Editing a minibinder against an inovirus-type Gp2 protein

The target is an inovirus-type Gp2 protein from Gammaproteobacteria, or possibly one domain of it. Its binding site is largely helical, with some loops, and mixes nonpolar side chains with polar and charged ones.

Target sequence: MKEWQTKRPELFAKWVVNHTGSDRYHQLSLPDFTYECQRVLRNSRDNLKRLRNLIQALFERHGCLLVLRVDLGYSQEYGAWIDYETARHHRERLCQQFHTNDLFAHQLGYAWKLEWGMDKGFHYHFVFFFDANRRKEPVTLSKRIGELWAQSITGKQGDYHNCNRNAENIYVQNAMGEIAYHDLTKRGYLDTAIRYLIKVDDCAALRVPGRSFQTSPIPRPLQGARLGRPRQY

Starting design, an 84-residue minibinder: MENYIEAIKNFIRVILKASGLSEEEIEKVLEKLNPDDSFEDIAKKVESGIDKMPTESDEDKEDYKENSKKLIYLYLEFIEFKMQ

Predicted structure:
Amino acid sequence: MKEWQTKRPELFAKWVVNHTGSDRYHQLSLPDFTYECQRVLRNSRDNLKRLRNLIQALFERHGCLLVLRVDLGYSQEYGAWIDYETARHHRERLCQQFHTNDLFAHQLGYAWKLEWGMDKGFHYHFVFFFDANRRKEPVTLSKRIGELWAQSITGKQGDYHNCNRNAENIYVQNAMGEIAYHDLTKRGYLDTAIRYLIKVDDCAALRVPGRSFQTSPIPRPLQGARLGRPRQY
Amino acid sequence: MENYIEAIKNFIRVILKASGLSEEEIEKVLEKLNPDDSFEDIAKKVESGIDKMPTESDEDKEDYKENSKKLIYLYLEFIEFKMQ
């Protein structure tokens, strides 16, 4: 028996039981599977371009960004029973608070990628951008966002992880915190981090039955506007 | 296994179209594919085509190669699963 037959059927069966009750993945025709792969590859390129354009637009308007990476998911106890629609509703509830909850004061933008894992089910990789002249304490802010998700948004079904879970992951750590518009080294680390976030890994996007990536709107270009004050470091 | 080679070529064509390669470069890659190719052989041939991807960024090419390699592997497993 081929190795993939013993490894993949077990993993796929567990996924089906945890999320759908049916084997939809195995029912795709070869053309439908090909189409889904084409969609994933095309979207990955477009998504990376969109996120790069957002970051560029933010640095054109702000001298320093406070960048946060927060992973928002579900506890192992509940993750197996959380379907896509539930995860989508929780993310929508979180995003609705960006304009009404003081926790998100001075937020300039965001991006998220939805992924699925065998152990914990769905989880969102979030990147937040705040005005670094107005917000400080990236670790504390990330914890408060995680607690809002875990305790309030998900009704105690969620968990969260600081992106610094692995101390040897230097790019993740160097992409968090204050990044000045002229700090090309830190901006390079941020670009590496967003490439990793967008990268198609284990074809998880094929298992997400809806939107798996979104950014906040990209600010319109400045048109003839007079710059009012100097950029700040 | 004639039906499989044409299906594999069509899948590779789709991947390479999404990279932005010209039809000429895509056909050059497809012409090199043989029914006897292993996964590794197919991946190397596709990666050499992706080196000609119309982008200025070497990192973007490497990301596309990595993603394409993963999808090729899953497609080959999917074919074998369907043929059981």

Helix 1 of the starting binder lies against target residues T34, C37, Q38 and L41. Helix 4 runs from the target's R195 and R45, past the loop around V200, to F33, L30 and H26. All structures here are computed models, and the binding outcomes are predictions drawn from them, not measurements. Each candidate is built on the running best and compared with it, beginning with the starting design.

1. Is D63E a gain-of-affinity substitution? Prediction: No, it reduces affinity. The binder's D63, on helix 4, forms a salt bridge with target R195. Glutamate keeps the charge but is one methylene longer. This candidate has no reliably modelled pose, so the idea that the shorter acid fits better is only an inference. D63 stays.

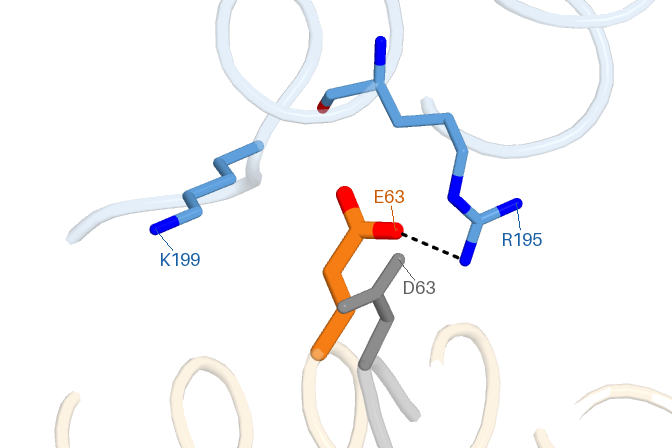
D63E beside target R195 and K199, with the old side chain in gray, the new one in orange and target residues in blue. Here and below, any dashes link polar atoms that lie close in one sampled model; the description keeps to bonds found in a majority of the models.

2. Does the A18E variant outperform the running best at binding? Prediction: Yes, by a wide margin. On binder helix 1, A18 only grazes target L41 and R45. Glutamate reaches further, forming salt bridges with target R42 and R45, hydrogen bonding to Q38 and resting against Q38 and R42. Its backbone also hydrogen bonds to R45. Elsewhere, binder E66 pairs with target K199, and binder F81 meets target A13. Placing an acid beside the arginines probably explains much of the gain. A18E is carried forward.

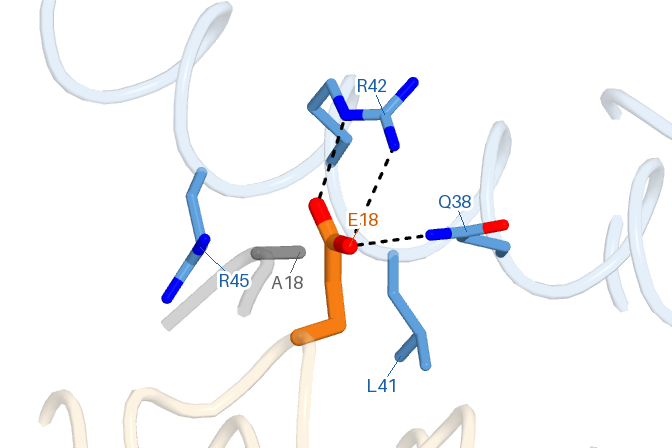
A18E with target Q38, L41, R42 and R45.

3. If we make F11Q, do we lose affinity? Prediction: Yes, affinity falls sharply. The ring of F11, on binder helix 1, covers target T34 and C37. With glutamine there, the binder's placement is too uncertain to read contacts from. A flexible, polar amide is presumably a poor substitute for a broad nonpolar face, and F11 is retained.

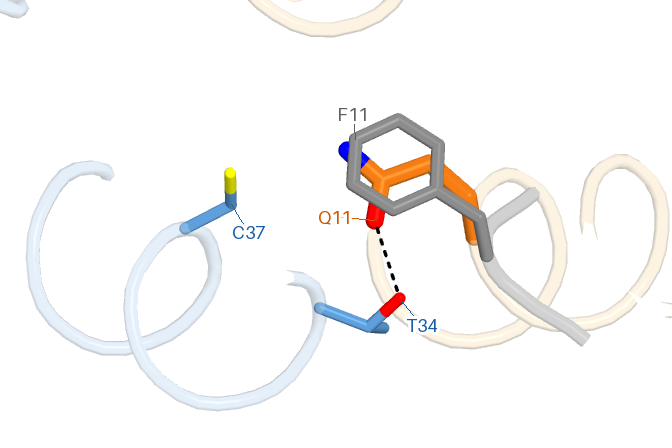
F11Q with target T34 and C37.

4. Is D60Y likely to be harmful to binding? Prediction: Yes, likely very harmful. In the running best, D60 on helix 4 makes only glancing contact with target R52 and R195. Tyrosine settles against target R45, a new contact that does not explain the drop. Possibly an acid suits these arginine-rich surroundings better than a bulky, neutral ring. The edit is dropped.

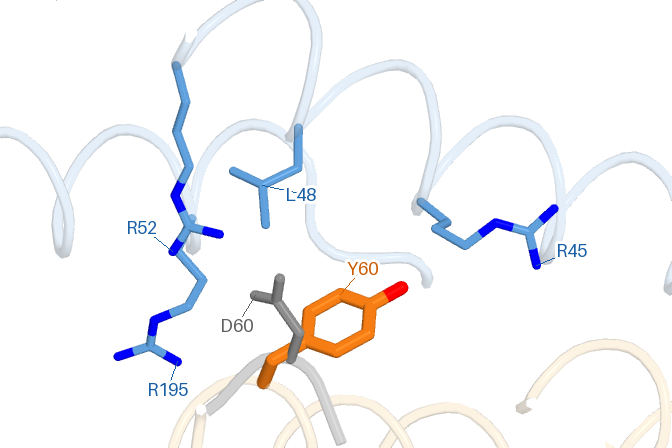
D60Y among target R45, L48, R52 and R195.

5. Can I order F11T with E59D without worrying about losing binding? Prediction: No, binding likely drops steeply. At binder position 11, threonine hydrogen bonds to target T34 but gives up the ring's packing against T34 and C37. On helix 4, D59 still lies against target R195, with a salt bridge replacing the hydrogen bond from the E59 backbone. Candidate 3 makes the missing ring the likelier cause, though these edits are not separated. Neither is kept.

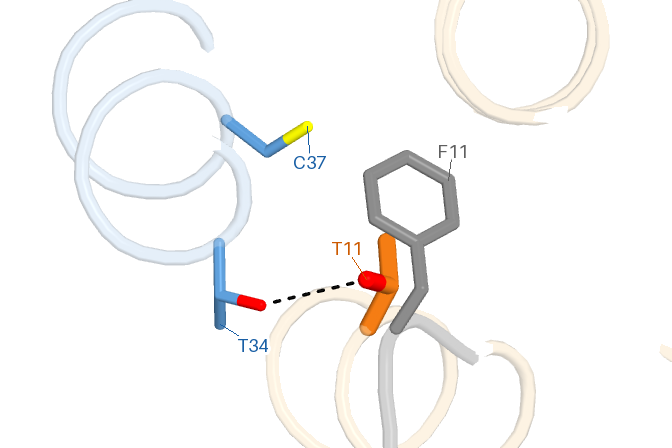
F11T with target T34 and C37.

6. How do F78L, I79V, E80N and K82R together change binding to the target? Prediction: They leave it about as is. All four sit on binder helix 4. L78 keeps the phenylalanine's contacts with target L30 and F33 but loses L28, while V79 rests on L30, which I79 only brushed. Position 80 has no lasting contact either way, and R82 preserves the lysine's hydrogen bonds to the backbone of target H26 and L28. Binder F81 leaves target A13. The chemistry is largely conserved, though small gains and losses could be cancelling. The running best stands.

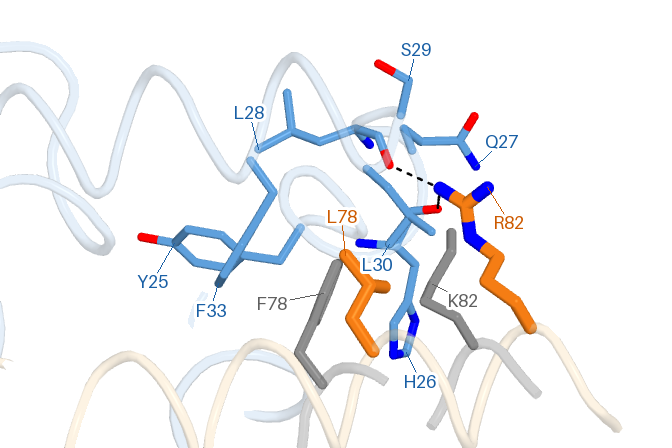
F78L and K82R near target H26, L28, L30 and F33.

7. Is L71T with E80M a gain-of-affinity pair? Prediction: No, it greatly reduces affinity. On binder helix 4, L71 sits against target C37 and L41, whereas the smaller, polar threonine reaches only C37. M80, like E80, holds no steady contact. Binder Y75 gains packing and a hydrogen bond with target T34, but binder F11 and V14 both lose T34, and binder E18 loses its hydrogen bond to target Q38. Removing the leucine plausibly unsettles the middle of the interface, although that edit is not tested alone. Both edits are discarded.

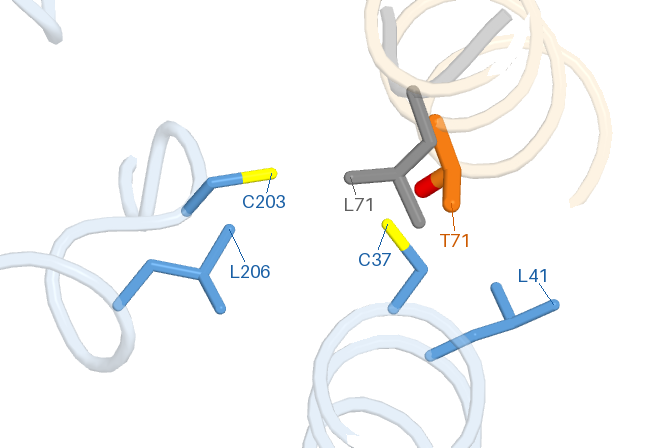
L71T with target C37, L41, C203 and L206.

8. Does the E80Y variant outperform the running best at binding? Prediction: No, they perform alike. Neither glutamate nor tyrosine at this helix 4 position engages the target consistently, so the ring appears to have nothing to grip. Binder E18 stops packing against target R42, and binder F81 against target A13, at no evident cost. E80 remains.

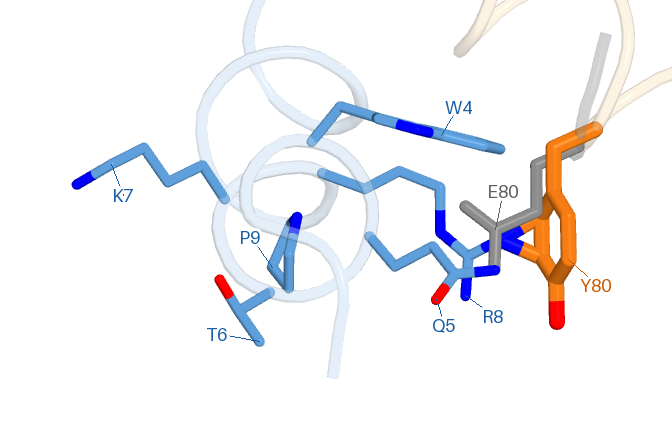
E80Y with the target stretch from W4 to P9.

9. If we make E18R and K70F, do we lose affinity? Prediction: Yes, a great deal. Binder E18 pairs with target R42 and R45, and K70 on helix 4 hydrogen bonds to the backbone of target V200. The edited binder has no dependable pose, so its contacts are unknown. Arginine would bring positive charge toward the target's arginines, and a phenylalanine side chain cannot donate the lysine's hydrogen bond. Either or both could be responsible, and neither is adopted.

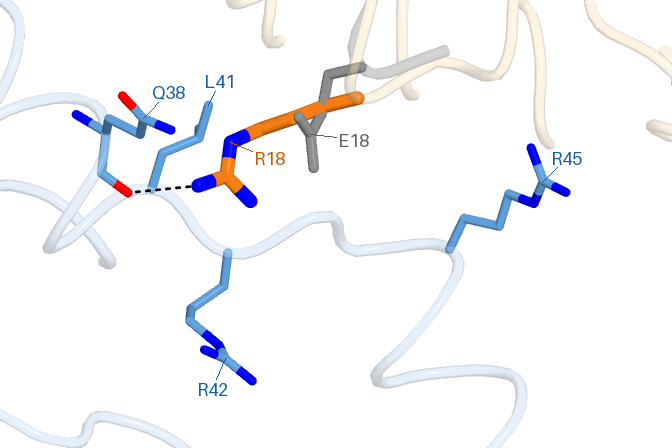
E18R with target Q38, L41, R42 and R45.

10. Is E80K likely to be harmful to binding? Prediction: No, likely neutral. Reversing the charge at binder position 80 still leaves it without a steady partner on the target, which probably explains its tolerance. Packing is lost between binder E59 and target R195, and between binder F81 and target A13, with little apparent effect. The running best is unchanged.

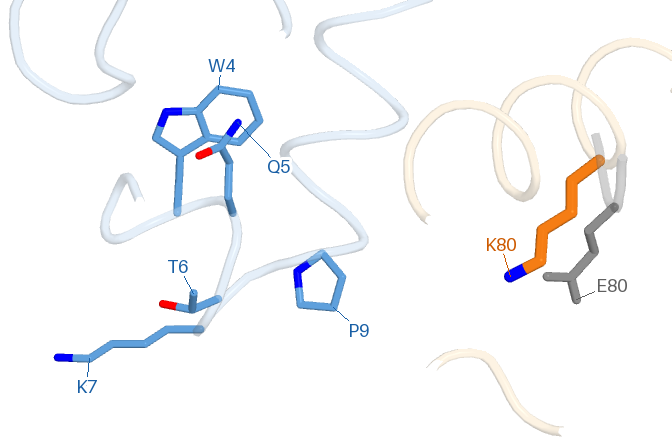
E80K with target W4, Q5, T6, K7 and P9.

11. Can I order E59R without worrying about losing binding? Prediction: No, binding likely drops. Binder E59 lies against target R195 and hydrogen bonds to it through its own backbone. Arginine keeps the packing and finds a hydrogen bond to target T192, but sets its positive charge close to R195. Binder K70 gains a salt bridge with target D201, while binder F81 loses target A13. Repulsion seems to outweigh the new bonds, and E59 stays.

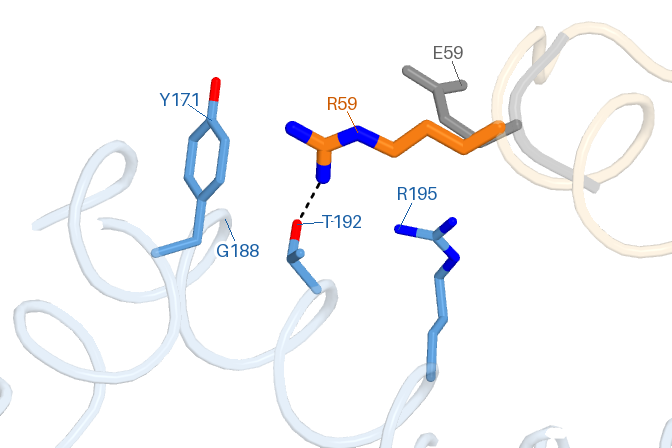
E59R with target Y171, G188, T192 and R195.

12. How do S19A, F39L, E66D and L74M together change binding to the target? Prediction: They boost it. On binder helix 1, position 19 only skims target R45 before and after, and position 39 on helix 3 has no regular target contact. On helix 4, D66 keeps the salt bridge to target K199 without the glutamate's packing. M74 keeps the leucine's contact with target L206 and trades C203 for D202. Binder F81 loses target A13. Flexible methionine may suit the target's loop, but the contacts offer no clear explanation and no single edit can take the credit. All four are carried forward.

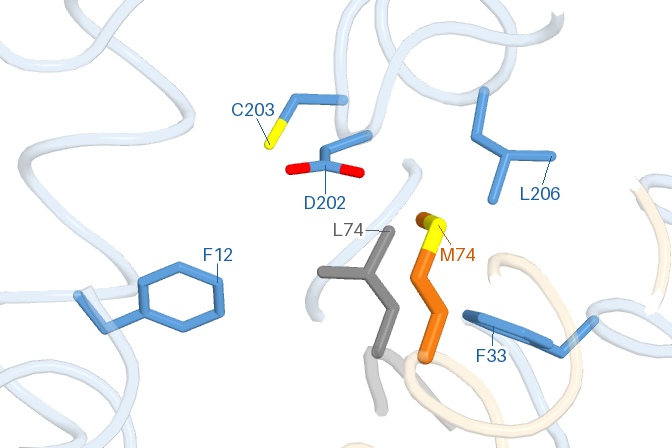
L74M with target F12, F33, D202, C203 and L206.

13. Is E59P a gain-of-affinity substitution? Prediction: No, affinity is essentially unchanged. Proline still rests against target R195, though the hydrogen bond from the binder's backbone disappears. Binder I15 gains contact with target C37 and Q38, binder E18 shifts from target Q38 to L41, and binder N67 loses a hydrogen bond to target S44. Proline is often tolerated near the start of a helix, as here. Read alongside candidate 11, this suggests that avoiding positive charge at position 59 matters more than supplying an acid. The edit is not kept.

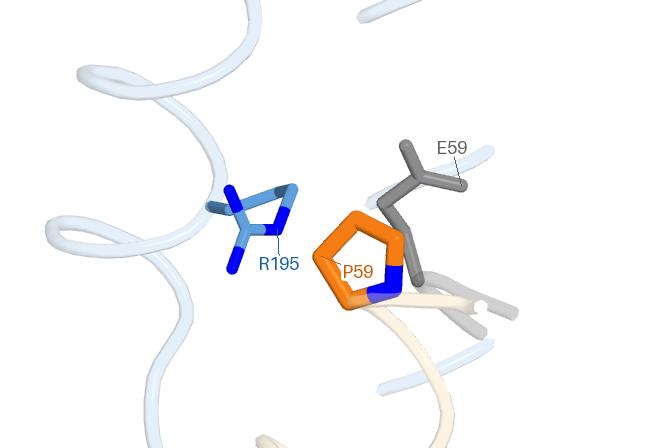
E59P beside target R195.

14. Does F11Q, made on the current running best, outperform it at binding? Prediction: No, it underperforms badly. This time the binder's glutamine can be placed: it touches target C37 and hydrogen bonds to T34, where phenylalanine packed against both. As with threonine in candidate 5, a hydrogen bond apparently cannot repay the loss of the ring's nonpolar surface. F11 stays.

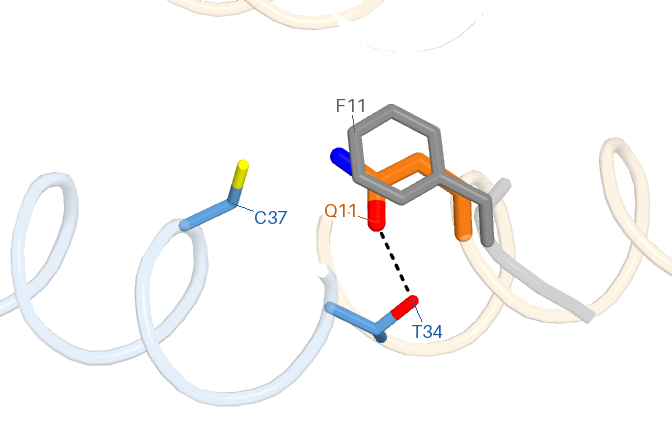
F11Q beside target T34 and C37.

15. If we make K82L, do we lose affinity? Prediction: Yes, affinity falls. Near the end of binder helix 4, K82 hydrogen bonds to the backbone of target L28. Leucine has no side-chain donor and leans on target L30 instead. Packing also disappears between binder F81 and target H26, and between binder E18 and target Q38. Since arginine preserves the backbone bonds in candidate 6, this position appears to favor a long, basic donor. K82 is retained.

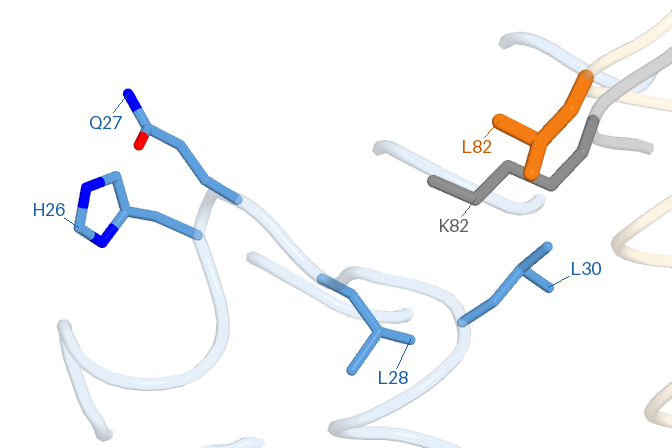
K82L with target H26, Q27, L28 and L30.

16. Is I15M with Y75F likely to be harmful to binding? Prediction: No, likely beneficial. On binder helix 1, methionine meets target L41 as isoleucine did. On helix 4, phenylalanine keeps the tyrosine's contacts with target L30 and F33, and binder K70 newly packs against target D201. The edited positions keep their partners, so the contacts say little about the cause. Methionine may fit more snugly, or shedding a hydroxyl may suit the nonpolar patch, but the effects are not separated. Both edits are carried forward.

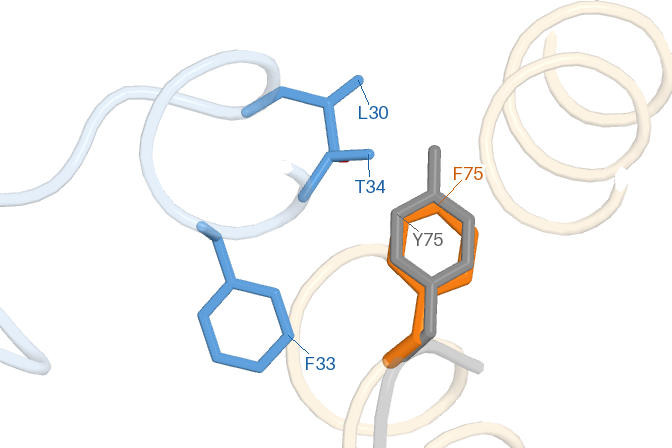
Y75F with target L30, F33 and T34.

Candidate 16 is the best design overall and is predicted to bind far better than the starting design, with a confidently modelled interface. It carries I15M, A18E, S19A, F39L, E66D, L74M and Y75F.

Final sequence: MENYIEAIKNFIRVMLKEAGLSEEEIEKVLEKLNPDDSLEDIAKKVESGIDKMPTESDEDKEDYKDNSKKLIYMFLEFIEFKMQ

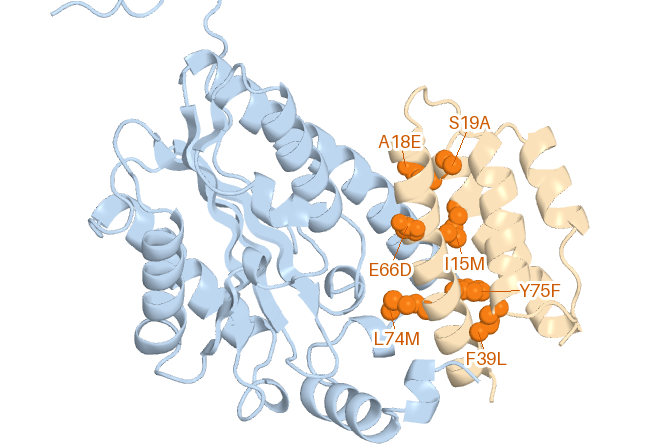
The whole final complex, with the target in pale blue, the binder in pale orange and side chains that differ from the start as orange spheres.

Against this target, the predictions favor a core of sizeable nonpolar side chains. Binder F11, V14, M15 and L71 cover the target helix from T34 to L41, binder F75 and F78 cover target L30 and F33, and binder M74 meets target C203 and L206.

Around that core, they favor acids facing the target's basic residues. Glutamate at binder position 18, beside target Q38 and R42, is the clearest single gain. In the final model, binder D60, D63 and D66 pair with target R45, R195 and K199, respectively. Hydrogen-bond donors at binder N67, K70 and K82 reach the target's loop backbone, while position 80 tolerates varied side chains.

The predictions argue against a polar residue at binder position 11, arginine at 59, tyrosine at 60, a longer acid at 63 and leucine at 82. Threonine at 71, arginine at 18 and phenylalanine at 70 also look unfavorable, though that evidence comes only from combined edits.